How can a binder grip a site where oily side chains lie among acidic residues and loops with polar backbone? It has to cover the greasy parts without leaving polar groups short of partners. That is the problem human Protein Hikeshi (HIKESHI) poses for an 83-residue minibinder.

Target sequence: MFGCLVAGRLVQTAAQQVAEDKFVFDLPDYESINHVVVFMLGTIPFPEGMGGSVYFSYPDSNGMPVWQLLGFVTNGKPSAIFKISGLKSGEGSQHPFGAMNIVRTPSVAQIGISVELLDSMAQQTPVGNAAVSSVDSFTQFTQKMLDNFYNFASSFAVSQAQMTPSPSEMFIPANVVLKWYENFQRRLAQNPLFW

Starting binder: SVEELAEEIRRALEYAQRIYERAKKLLEQGDVEKALRALQLAYKWAKIALERAQELGLTELIEEAQELIQQIEELMEKIRESQ

Structure prediction before any mutation:
Amino acid sequence: MFGCLVAGRLVQTAAQQVAEDKFVFDLPDYESINHVVVFMLGTIPFPEGMGGSVYFSYPDSNGMPVWQLLGFVTNGKPSAIFKISGLKSGEGSQHPFGAMNIVRTPSVAQIGISVELLDSMAQQTPVGNAAVSSVDSFTQFTQKMLDNFYNFASSFAVSQAQMTPSPSEMFIPANVVLKWYENFQRRLAQNPLFW
Amino acid sequence: SVEELAEEIRRALEYAQRIYERAKKLLEQGDVEKALRALQLAYKWAKIALERAQELGLTELIEEAQELIQQIEELMEKIRESQ
């Protein structure tokens, strides 16, 4: 059903059911987290006409939960990336999780998924800085892919002393790969949609 | 893998089972409307899980889903007869 991913951590796929229609993932050491991915694993979709409202909760200075609406996941949009780094002192949202009396470890936040009718979800407004646009998500993925390509291609660079000239072989100077990488990175940063 | 798909189906059935148990508790408290909404949700999850288990030939999960669906249907029928 649900998955939750933070960069550099193991994927969570075992949401805790806290009500018939409400599920949570714990986020230990949430203060170090900037982004979270919430997604459907793909085998078990939402029931027809339903989707998931996604919330972020953290303990305030009194240890009380503050809940904020991040956005939505649906069968039509089964994954979303949310930026949480700017929400750790924000104003709470209206939320369906109620007054859950949970003893909170000070460094543990939660991702909440409320399974709701699509019509109900259409009336909700996420906090303004939570959703990462599809353009921003594509840009981040593309940059990681470019870093991977550069590291890979650079591992095949040869010095002039190691070159064996052959009419059937062609060589690329290593700095050409670097120039391509830097130019592509710059263009992507200026216009994420140039491709 | 088939094992990862089976675990996802099993998880969905566990959730549906807990919703069914919650619905029984709501009936004991006299909250018939909430109980019926919970049963309808459990039914939807259990039916989806059955369909996926059948597509994968997962006999144990098919049987578990069919048993849960039968329990849900019986309880929903009992509610209709009492109204």

Nothing here is measured: all structures and binding effects are computational predictions.

At the outset, the binder's first helix sets Y15 against target M1, Q17 and F23, while E8 hydrogen-bonds to target M1, T43 and I44. Its second helix lays W45, I48 and R52 along the target's T43–P47 loop. Each step makes replacements in the working design, the best binder so far.

Is the A16V/I19H variant worth pursuing for binding?

Prediction: No, it binds far worse. On the first helix, A16 has no steady target contact, while I19 rests against target E20. The variant has no reliable pose, so contacts cannot explain the loss, and neither replacement can be singled out. We keep the starting design.

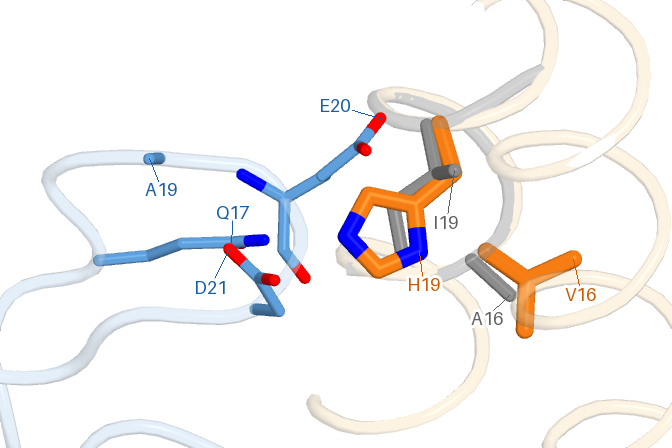
A16V/I19H near target Q17, A19, E20 and D21, with old side chains gray, new ones orange and target residues blue. Throughout, dashed lines are the polar contacts of just the one model drawn; some don't hold up in repeat predictions, and the text doesn't count them.

Compare R11Y/L26R with the working design: which binds more tightly?

Prediction: The working design, so it stays. R11 lies against target A14, which tyrosine only grazes. Farther along the first helix, R26 gains a salt bridge to target E20, but binder E8 loses its hydrogen bond to the backbone of target M1. The losses may outweigh the new charge pair.

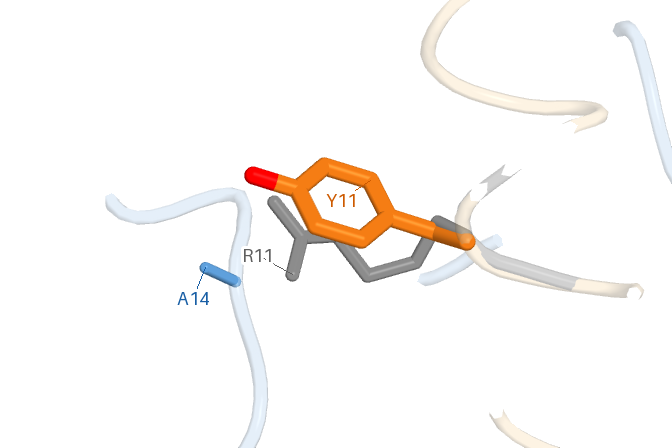
R11Y beside target A14.

Does A16V/L41Q leave binding better or worse?

Prediction: Far worse, and we discard it. L41, on the second helix, touches target D21 and M50. Polar glutamine might suit that methionine poorly, but no dependable pose emerges to check this. A16V is shared with the other large loss, though neither step isolates it.

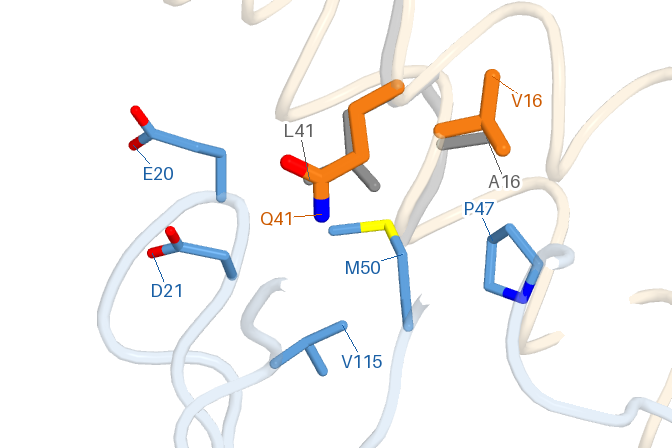
A16V/L41Q with target E20, D21, P47, M50 and V115.

Is R11M/K34R worth taking further?

Prediction: No, it binds worse. M11 meets target T13 instead of A14, and R34 on the second helix gains a salt bridge to target E20. Meanwhile binder E8 loses hydrogen bonds to the backbone of target M1 and T43, a possible source of the decline.

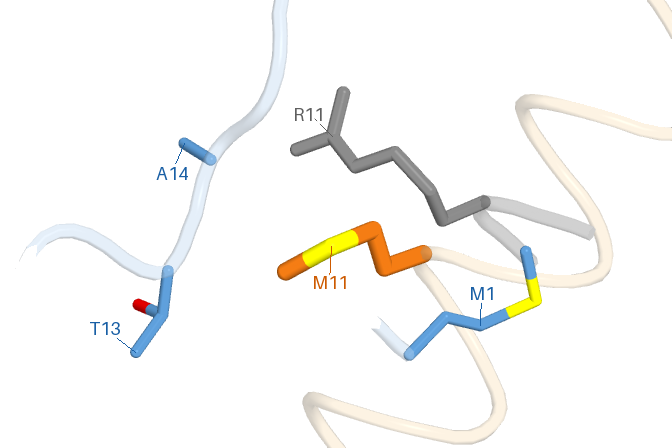
R11M near target M1, T13 and A14.

Which holds the target more tightly, E4Y/E7Y/L26R/A49V or the working design?

Prediction: The variant, which becomes our working design. R26 pairs with target E20, where leucine makes no steady contact. Y4 brushes target L41, Y7 finds no steady partner, and V49, like alanine before it, scarcely reaches target I44. Binder W45 gains contact with target F23 and a hydrogen bond to the backbone of target P45, while binder E8 loses its bond to target I44. Losing an E8 bond is therefore not always decisive, and no single replacement can claim the gain.

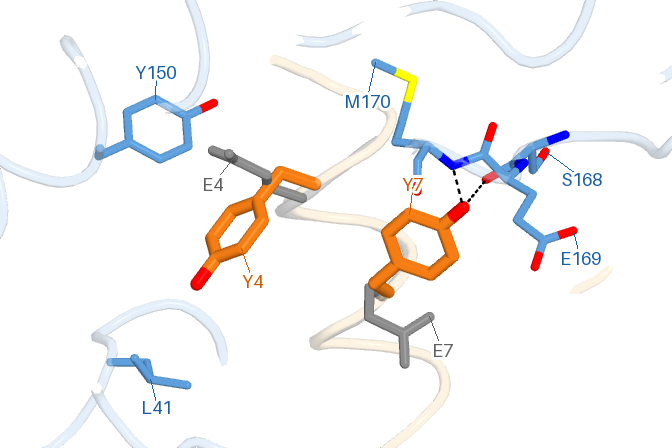
E4Y/E7Y with target L41, Y150, S168, E169 and M170.

Now take Y4E/A16V/R26L/V49A: does it bind the target better or worse?

Prediction: Slightly better. The light touch on target L41 and the salt bridge to target E20 disappear, V16 has no steady target contact, and binder R52 gains contact with target T43. These shifts do not readily explain the gain. Still, V16 is tolerated here, which turns suspicion for the earlier large losses toward I19H and L41Q, or their combinations with it. We carry forward the starting sequence plus E7Y/A16V.

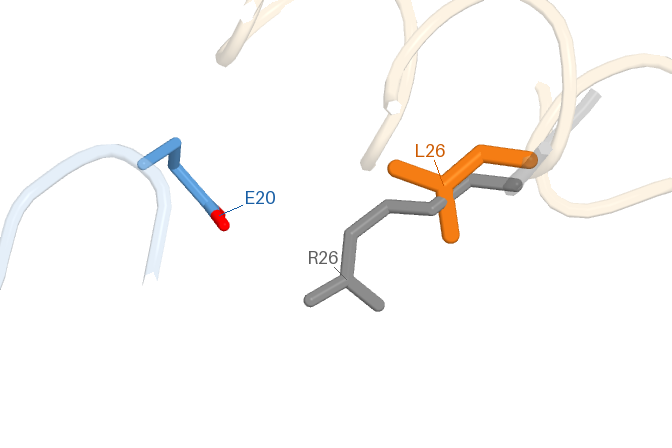
R26L beside target E20.

Does R11F deserve pursuing for binding?

Prediction: No, it binds worse. Phenylalanine touches target A14 just as arginine does, but binder E8 loses its hydrogen bond to the backbone of target T43. Together with the tyrosine variant, this suggests that a rigid ring fits position 11 less comfortably than a flexible chain.

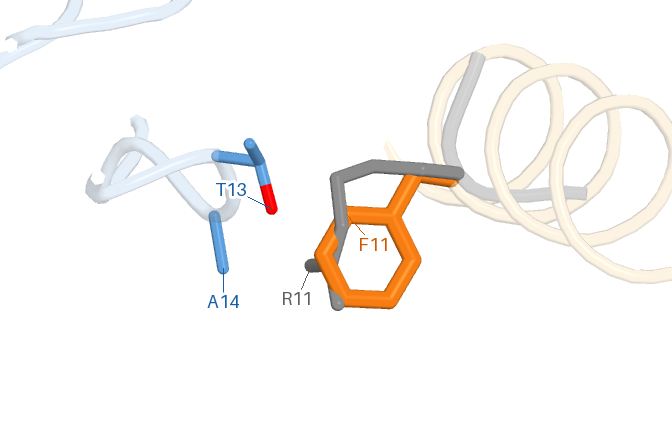
R11F near target T13 and A14.

Set R11M/L26R against the working design: which binds more tightly?

Prediction: The variant, slightly, and we keep both replacements. Flexible, nonpolar M11 reaches target T13 as well as A14, and R26 restores the salt bridge to target E20. Each replacement has already appeared in a losing pair, so its effect seems to depend on its company.

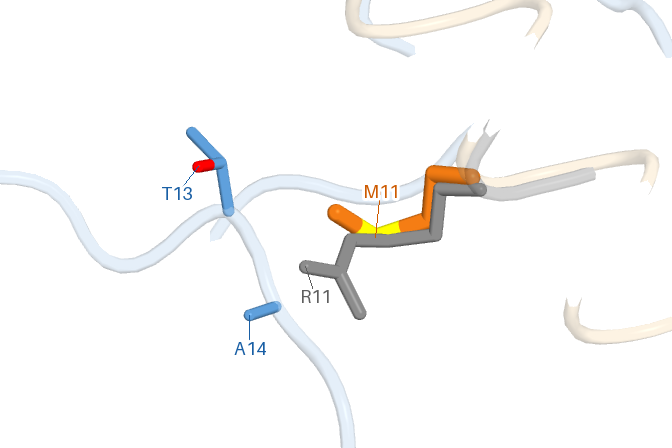
R11M beside target T13 and A14.

With Y15F, does the binder hold the target more firmly or less firmly than the working design does?

Prediction: Neither; binding looks about equal, and Y15 stays. Removing the hydroxyl removes a hydrogen bond to the backbone of target A15, but the ring still sits against target M1, Q17 and F23. The ring probably does most of this position's work.

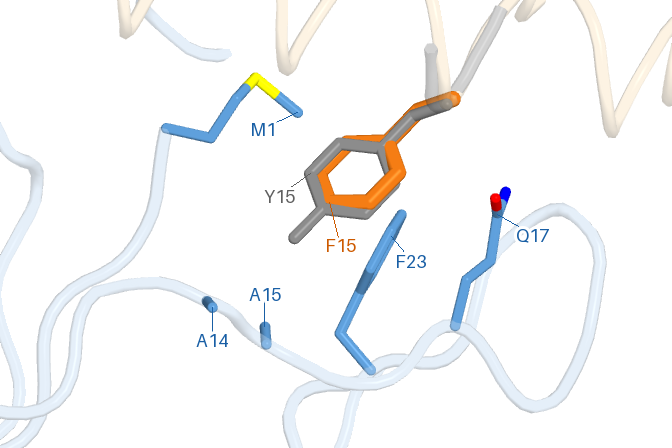
Y15F among target M1, A14, A15, Q17 and F23.

Is Y7E/M11R worth adopting?

Prediction: Not for binding, which is essentially unchanged. In the working design, Y7 now hydrogen-bonds to target T13, and glutamate gives that up. R11 keeps contact with target A14 but lets go of T13. Neither contact with this threonine appears essential.

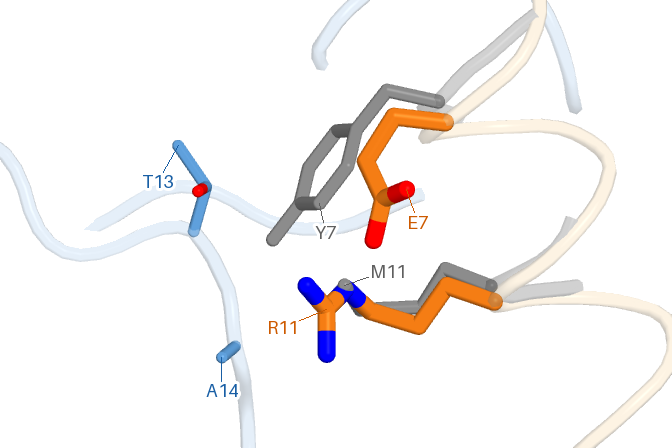
Y7E/M11R near target T13 and A14.

Compare Y7E alone with the working design: which binds more tightly?

Prediction: Neither; they look equivalent, so Y7 remains. The hydrogen bond to target T13 again disappears without evident cost, perhaps because water serves that threonine about as well as tyrosine does.

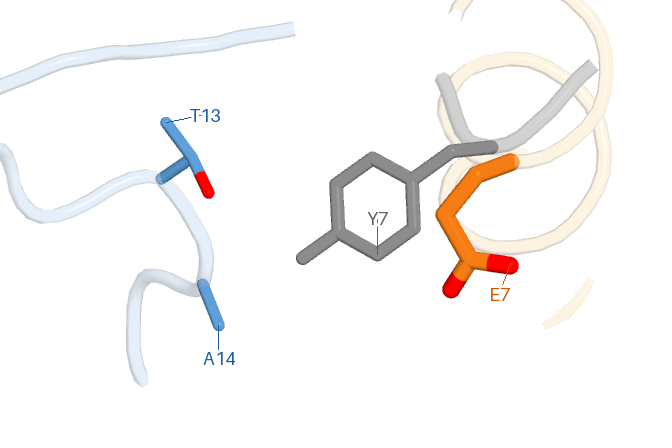
Y7E with target T13 and A14.

Does R37W leave the binder with a stronger or a weaker grip on the target?

Prediction: Slightly stronger, and W37 joins the working design. Arginine at this second-helix position has no steady target contact. Tryptophan lies against target M50 and L117 and hydrogen-bonds to target D21, although binder L41 loses touch with that methionine. A broad ring bearing an NH donor plausibly suits a greasy patch with an acid beside it.

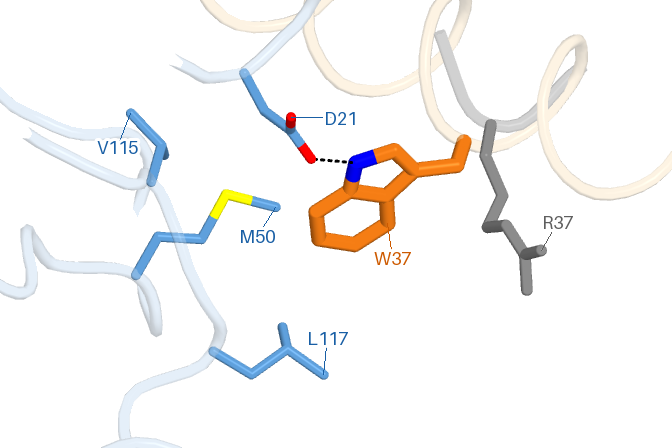
R37W among target D21, M50, V115 and L117.

Is there reason to pursue Y7E/M11R/R26L?

Prediction: Not for binding; it is about the same, and the working design stands. E7 loses tyrosine's faint contacts, while R11 touches target A14 and hydrogen-bonds to the backbone of target T13. L26 gives up the salt bridge to target E20, but binder R22 forms one instead, which may compensate.

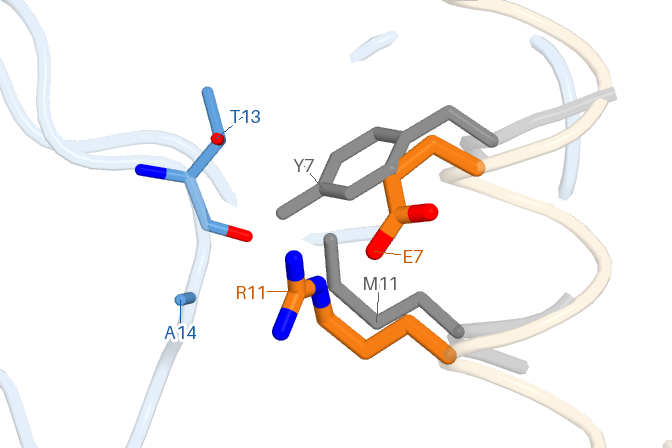
Y7E/M11R beside target T13 and A14.

Which binds more tightly, M11S or the working design?

Prediction: Neither; they look alike, and we keep M11. Little serine loses methionine's contacts with target T13 and A14, and binder A12 parts from target M1. Packing at position 11 apparently contributes little in this setting.

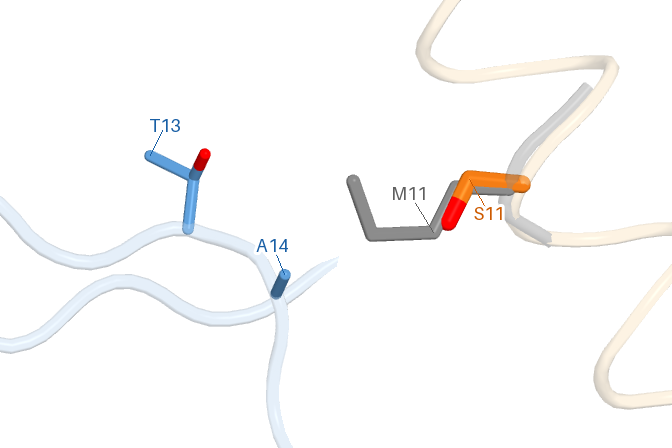
M11S near target T13 and A14.

The best design overall carries E7Y/R11M/A16V/L26R/R37W and is predicted to bind far better than the start, with a confidently modelled interface.

Final binder: SVEELAYEIRMALEYVQRIYERAKKRLEQGDVEKALWALQLAYKWAKIALERAQELGLTELIEEAQELIQQIEELMEKIRESQ

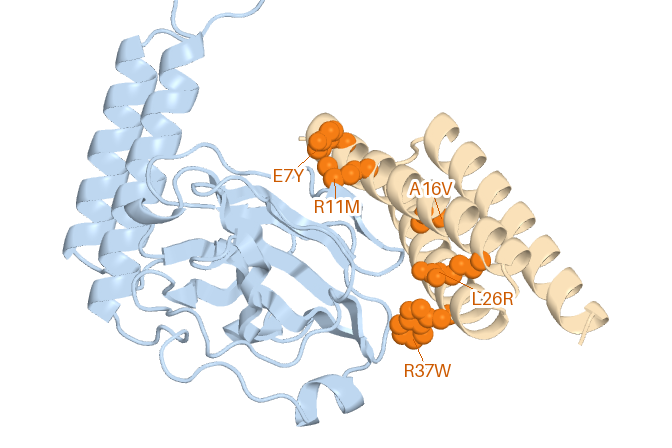
The final complex, with the target pale blue, the binder pale orange and side chains that differ from the start as orange spheres.

So what does this target want from a binder? The predictions favor a nonpolar center: a ring at binder position 15, tyrosine or phenylalanine, against target M1 and F23, and W45 against target M1, F2, F23, P47 and V115. Binder I48 covers target I44 and P45, while binder E8 and R52 hydrogen-bond to target T43. The case for positions 8, 45, 48 and 52 rests on modelled contacts alone, since none is replaced.

Around that center, the predictions modestly favor tryptophan at binder position 37, facing target D21, M50 and L117. Arginine at binder position 22 or 26 can pair with target E20, though a salt bridge there guarantees no gain. Binder position 7 accepts tyrosine or glutamate, and position 11 accepts methionine, arginine or serine. The predictions argue against aromatic rings at 11 and suggest keeping binder I19 and L41 nonpolar, with the caution that their polar replacements are seen only alongside A16V.